Client: Which surface of the target, a DNA-deoxyinosine glycosylase from the Terrabacteria group, does this 93-residue minibinder cover?

Target: MKNRQSHGFPPFFFPDSSVLILGSFPSVKSREEGFYYANPLNRFYKVLSGVYGEEEPKTLPQKKDFLRRHHIALSDAIDVCEIENSSDSTISEVTPMDFAPIFKAAKIEKVICNGKAAATYFFKFNQKLPGISYFCLPSTSSANAACSLSKLVAAYSSALI

Starting binder: MTKSEKVAKELKKYAKKVKKGTATDGDKLAYDDLMLELAEAYFEENKDLKGKDLDKSAKKFAKELLAEIGLDPNNKDVVELIANFFKYYAEKQ

Structure prediction before any mutation:
């Protein structure tokens, strides 16, 4: 049985955003709340807090302020897809996210793919742009729990600092 | 079957693939969503987490949850991640 899934909420960015961080497709919790990395088992905000040496933001206003202060834009590689949950969960019929609004409005210097899936889908539909550095870093999701918090902080620090 | 038992049964399939390194991108999305759903269902069914020893109780439940889905209950990072969620959810009551 195929289920059409839409991202359902806008990218987060400001004119002074310099780093774009991408996942592949948002969790159910993120789609329900209308903002990125709302699944509390995802280590994204904990990792970034470690990178910048700040207290982990907990509320949506705190998360938005944190991202704004550090010039971080958020999006995902997939806008619409079909997910089939039979014997294997498959992603098909992918409509890629349109990044033109972000790249026109902000001077992005770095693109960070949060996990291999994000990089795979991003580069399937998008070319590297001149003057932009591209990184594929370990996923912050609970499915990548084999990668310790300290290793995640080190990897994200190497790209962000 | 309880809701947590139903979710755990489905999650075990994805957890096995994640552990073996054979999980597809769709499997990993399903794993993440089901793991949260399981943690939420488990907490609702076991509201005894409140009290003086919340940290110990949360870690105990995290280990039991991991064992139930066939993951390593001695993986400190995963245990702490789940235990912190249980503590957070208990404090919101």
């Amino acid at each position: 049985m195929k289920n059409r899934q839409s991202h359902g909420f806008p990218p987060f960015f400001f004119p002074d955003s310099s780093v774009l961080i991408l996942g592949s497709f948002p969790s159910v919790k993120s789609r329900e709340e209308g903002f990125y990395y709302a699944n509390p088992l995802n280590r994204f905000y904990k990792v970034l807090s470690g990178v910048y040496g700040e207290e982990e933001p907990k509320t949506l206003p705190q998360k938005k302020d944190f991202l704004r202060r550090h010039h971080i834009a958020l999006s995902d590689a997939i806008d619409v897809c079909e997910i089939e949950n039979s014997s294997d969960s498959t992603i098909s019929e992918v409509t890629p996210m349109d990044f033109a609004p972000i790249f026109k409005a902000a001077k992005i210097e770095k693109v960070i793919c949060n996990g291999k899936a994000a990089a795979t889908y991003f580069f399937k539909f998008n070319q590297k742009l001149p003057g932009i550095s591209y990184f594929c870093l370990p996923s912050t999701s609970s499915a990548n729990a084999a990668c310790s918090l300290s290793k995640l902080v080190a990897a994200y620090s190497s790209a962000l600092i | 079957m309880t809701k947590s038992e139903k979710v755990a049964k489905e999650l075990k399939k994805y957890a096995k693939k994640v552990k073996k390194g054979t999980a597809t991108d769709g499997d990993k999305l399903a794993y993440d969503d089901l793991m949260l759903e399981l943690a939420e269902a488990y907490f609702e069914e076991n509201k005894d987490l409140k009290g003086k020893d919340l940290d110990k109780s949360a870690k105990k439940f995290a280990k039991e949850l991991l064992a139930e889905i066939g993951l390593d209950p001695n993986n400190k990072d995963v245990v702490e991640l789940i235990a912190n969620f249980f503590k957070y959810y208990a404090e919101k009551q």

Consultant: Mostly loops, around target Asn39 to Leu41, Asn85 to Ser89 and Ser141 to Ala145. All structures and outcomes here are predictions, with no binding measurements behind them.

Client: The first step mutates the binder with Leu29→Val/Asp32→Thr. What happens?

Consultant: It is predicted to bind much worse. In the starting binder's second helix, Leu29 rests on target Ile91, and Asp32 hydrogen-bonds to target Ser141, Ser142 and the Ala143 backbone. The variant cannot be placed reliably, so any loss of these contacts is an inference.

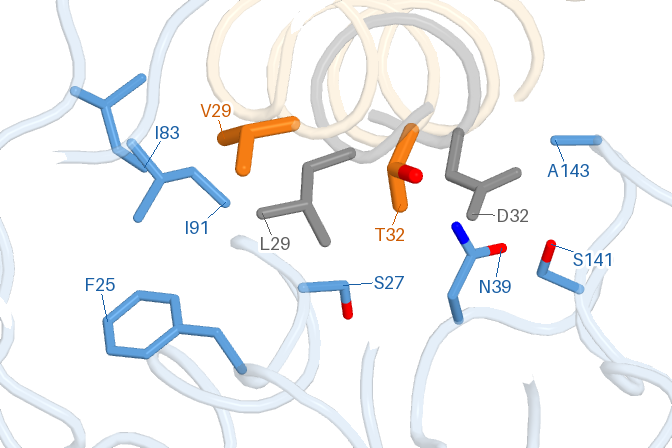
Leu29→Val/Asp32→Thr laid onto the earlier pose, with old side chains gray, new ones orange and target residues, including Ile91 and Ser141, blue. Throughout, dashed lines are the polar contacts of just the one model drawn; only those that persist from model to model count as bonds in the text.

Client: And Leu29→Phe/Tyr31→Ala?

Consultant: The predicted effect is strongly negative. Alanine removes the ring lying against target Ser142 and Ala143, while phenylalanine adds bulk at binder position 29. Without a dependable pose, either could be responsible.

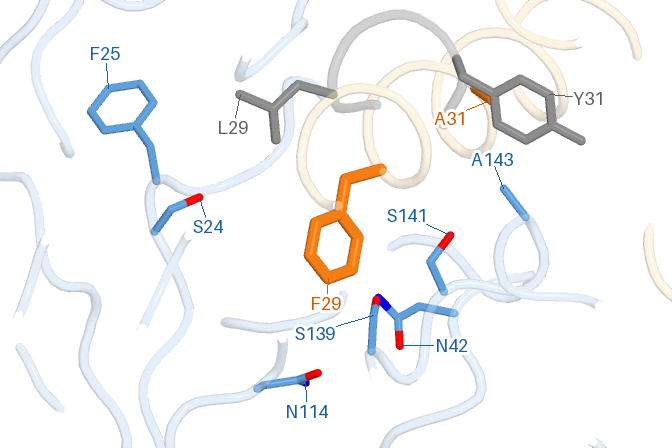
Leu29→Phe/Tyr31→Ala with target Phe25, Ser141 and Ala143.

Client: What about Tyr31→Trp/Asp77→Leu?

Consultant: That is computed to be very unfavorable. Tryptophan may be too large for the tyrosine's place, and leucine removes a charge from the binder's fourth helix, beside target Ser148. No trustworthy complex emerges to test either idea.

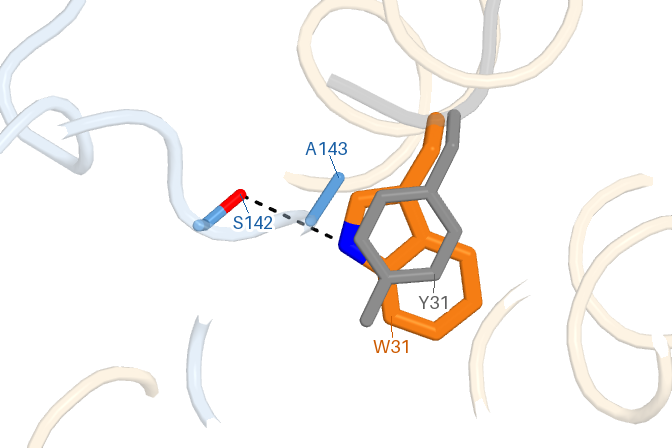
Tyr31→Trp beside target Ser142 and Ala143.

Client: How does Ala30→Arg/Tyr31→Phe fare?

Consultant: It is predicted to bind better and becomes the running best. Binder Phe31 keeps the packing against target Ser142 and Ala143, so the hydroxyl seems dispensable, while Arg30 only grazes target Asn85 and Ser89. Binder Asp32 gains a hydrogen bond to the target's Ser142 backbone, though Met35 leaves target Leu41. Neither mutation can be credited alone.

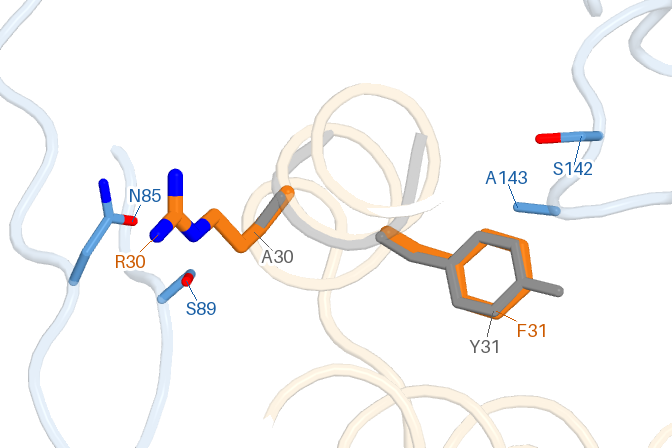
Ala30→Arg/Tyr31→Phe with target Asn85, Ser89, Ser142 and Ala143.

Client: From there, what does Lys17→Glu/Phe31→Gln do?

Consultant: It is predicted to be very harmful. A salt bridge from the binder's first helix to target Asp88 gives way to neighboring negative charges. Gln31 touches target Ala143 but no longer Ser142, and binder Asp32 loses its bonds to that serine. Repulsion and poorer packing plausibly both contribute.

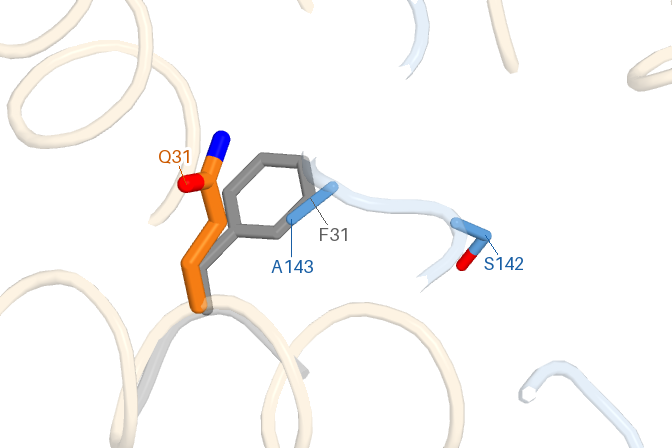
Phe31→Gln next to target Ser142 and Ala143.

Client: And Asp27→Phe/Leu36→Phe?

Consultant: This step is computed to be highly unfavorable. It removes a like charge near target Asp88, but Phe36 keeps only target Lys29, giving up Asn39 and Pro40. Hydrogen bonds from binder Tyr14 to target Ser89 and binder Asp32 to target Ala143 also disappear. The rings may shift the binder, despite some new packing elsewhere.

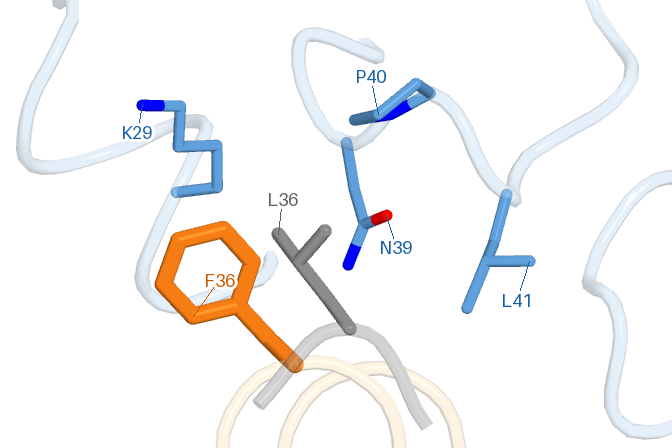
Leu36→Phe among target Lys29, Asn39, Pro40 and Leu41.

Client: What comes of Leu36→Val/Tyr88→Leu?

Consultant: The predicted effect is positive, and both mutations join the running best. Val36 sits against target Lys29, Pro40 and Leu41. Binder Glu40 gains a salt bridge to target Lys29, and binder Asp27 a backbone-to-backbone bond with target Ser89. The smaller valine may allow a closer fit, but binder position 88, without lasting target contact before or after, could act indirectly.

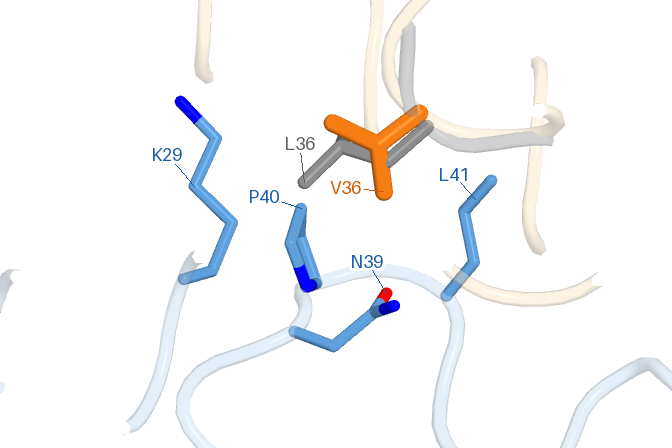
Leu36→Val among target Lys29, Asn39, Pro40 and Leu41.

Client: Next, Asp32→Leu/Met35→His?

Consultant: The variant is predicted to bind far worse, and its placement is uncertain. Leucine's side chain cannot accept aspartate's hydrogen bonds, and histidine may suit target Leu41 less than methionine, which touches it again in the running best.

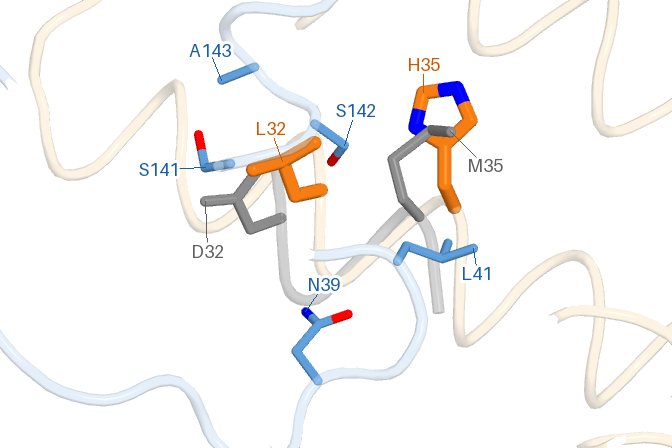
Asp32→Leu/Met35→His overlaid on the earlier pose, with target Leu41, Ser141 and Ser142.

Client: How about Asp33→Glu/Ile82→Val?

Consultant: It is predicted to be markedly harmful. Glu33 still touches target Val28 but loses the hydrogen bond to its backbone, suggesting that length matters even when charge is kept. Binder Val36 also loses target Lys29. Binder position 82 only brushes target Leu41 either way.

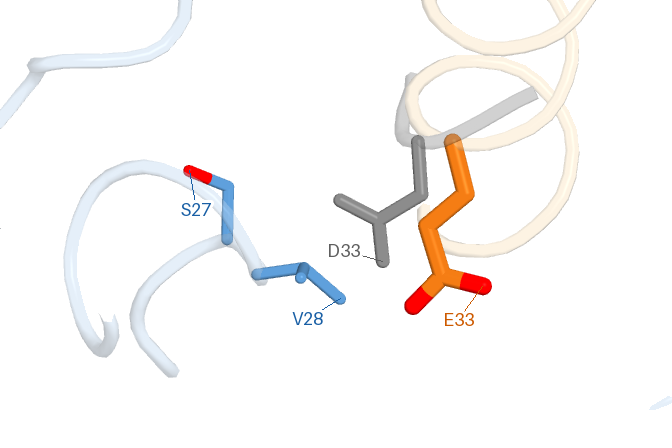
Asp33→Glu beside target Ser27 and Val28.

Client: And Lys28→Asn/Arg30→Phe?

Consultant: The predicted effect is large and negative. Phe30 gains packing against target Asn85, Ser86 and Ser89, but the shorter Asn28 hardly reaches target Ala143. Binder Tyr14 loses its bond to target Ser89, and binder Leu29 trades target Ile91 for Phe25. The new contacts apparently fail to compensate.

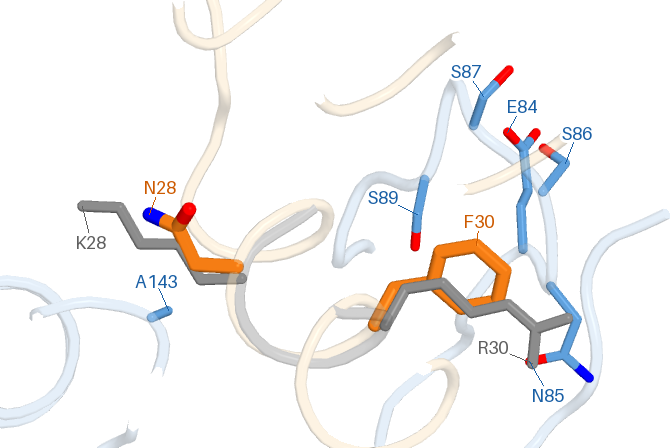
Lys28→Asn/Arg30→Phe with target Asn85, Ser86, Ser89 and Ala143.

Client: What does Asp32→Asn/Phe85→His give?

Consultant: This pair is computed to be strongly unfavorable. Asparagine keeps aspartate's size without its charge, and histidine puts a more polar ring where binder Phe85 covers target Pro40 and Leu41. Either might hurt, but there is no reliable pose to consult.

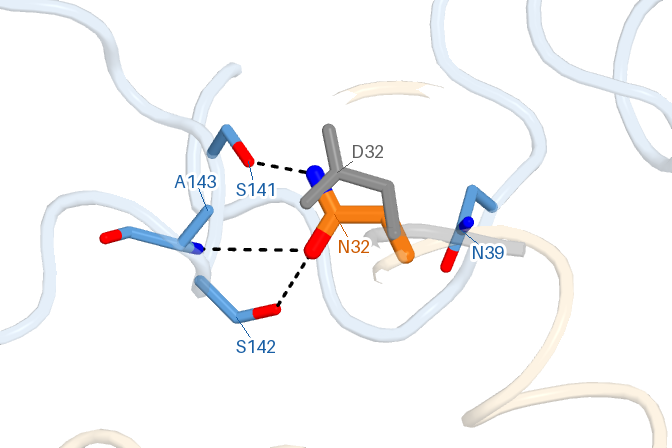
Asp32→Asn with target Asn39, Ser141, Ser142 and Ala143.

Client: And Asp25→Arg/Asp32→Glu?

Consultant: It is predicted to bind worse, though by less than the earlier losing variants. Arg25 bonds to target Ser24 and touches Ile91 and Ala117, leaving Tyr121. Glu32 keeps bonds to target Asn39 and Ser141 but loses those to Ser142 and Ala143. The longer acid probably fits this loop only partly.

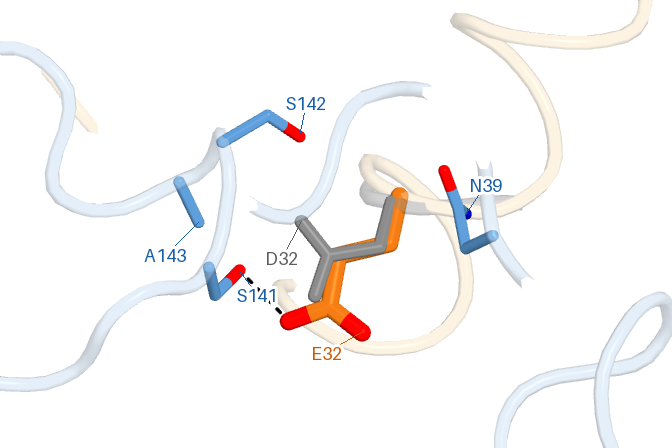
Asp32→Glu with target Asn39, Ser141, Ser142 and Ala143.

Client: What about Asp25→Glu/Leu29→Val?

Consultant: That step is predicted to be very harmful, leaving no convincing arrangement of the complex. Valine may fall short of target Ile91, or glutamate may fit poorly against target Ala117 and Tyr121.

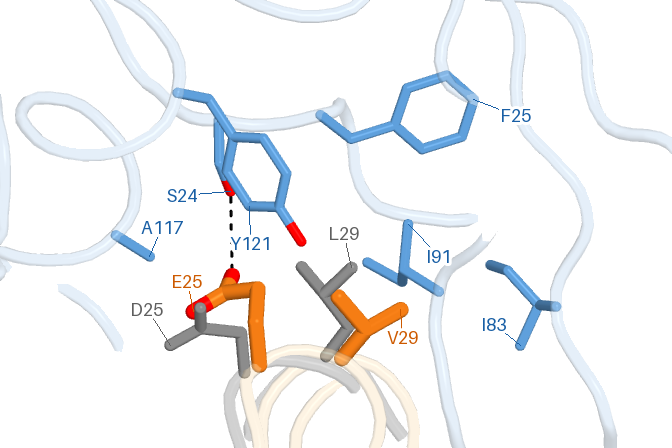
Asp25→Glu/Leu29→Val with target Ile91, Ala117 and Tyr121.

Client: What happens with Met35→Tyr/Phe85→Trp?

Consultant: The predicted effect is sharply negative. Binder Tyr35 keeps methionine's contact with target Leu41 and also reaches Ser142, but binder Trp85 rests only on target Pro40, having lost Leu41. The two bulkier side chains may crowd this small hydrophobic patch, though such modest contact changes do not fully explain the drop.

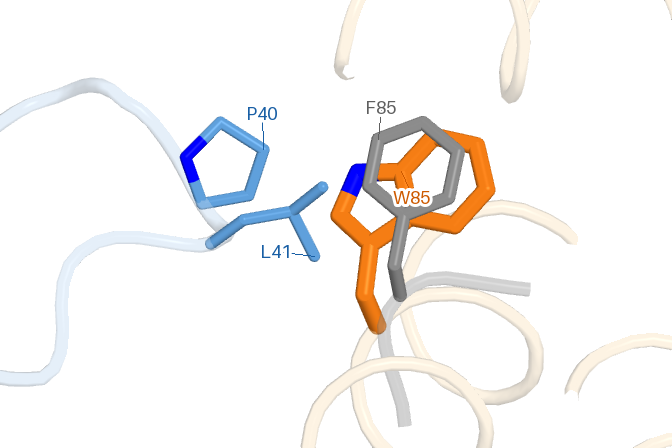
Phe85→Trp beside target Pro40 and Leu41.

Client: How does Leu29→Met/Asp32→Leu do?

Consultant: It is computed to be severely unfavorable. Methionine stays hydrophobic, but leucine offers the target's serines no side-chain hydrogen bonds. That is a plausible cause, although the pose is too uncertain to confirm it.

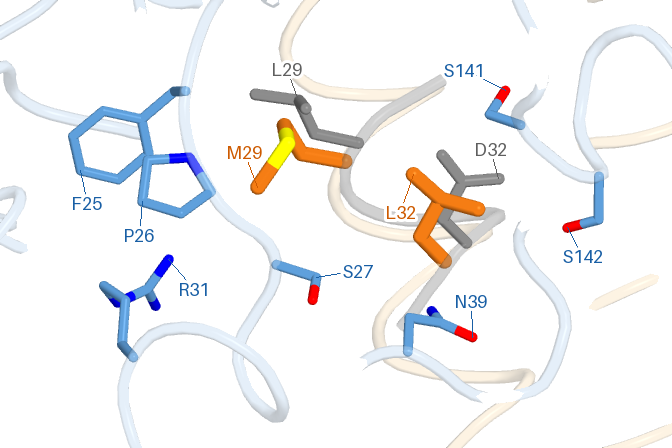
Leu29→Met/Asp32→Leu superimposed on the earlier pose, with target Phe25, Asn39, Ser141 and Ser142.

Client: Which design comes out best overall?

Consultant: The one carrying Ala30→Arg/Tyr31→Phe/Leu36→Val/Tyr88→Leu. It is predicted to bind far better than the starting binder, and its interface is modelled with confidence.

Final binder: MTKSEKVAKELKKYAKKVKKGTATDGDKLRFDDLMVELAEAYFEENKDLKGKDLDKSAKKFAKELLAEIGLDPNNKDVVELIANFFKLYAEKQ

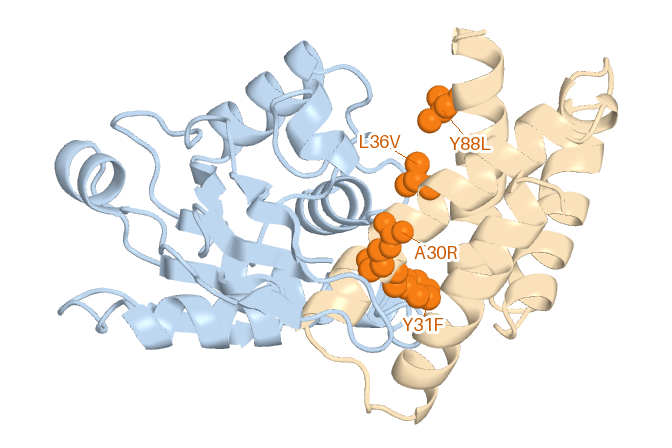
The whole final complex, with the target pale blue, the binder pale orange and the side chains that differ from the start as orange spheres.

Client: So what does this target want from a binder?

Consultant: Every step pairs two mutations, so preferences at single positions are inferences. The predictions favor an interface centered on the binder's second helix, with aspartate at position 32 hydrogen-bonding to target Ser141, Ser142 and Ala143. All variants with threonine, leucine, asparagine or glutamate there are predicted to bind worse, suggesting that both charge and short reach matter.

Around it, they favor binder Phe31 against target Ser142 and Ala143, binder Leu29 on target Ile91, and binder Asp33 bonded to the target's Val28 backbone. The target's Pro40 and Leu41 patch appears to suit hydrophobic side chains, supplied by binder Met35, Val36, Leu81 and Phe85. At the edges, the best design pairs opposite charges: binder Lys17 with target Asp88, and binder Glu40 with target Lys29.

The predictions argue against reversing the charge at binder position 17, lengthening the acids at 25, 32 or 33, losing the ring at 31, and adding bulk at 31, 35, 36 or 85. Extra packing seems a poor trade when it costs hydrogen bonds to the target's loops.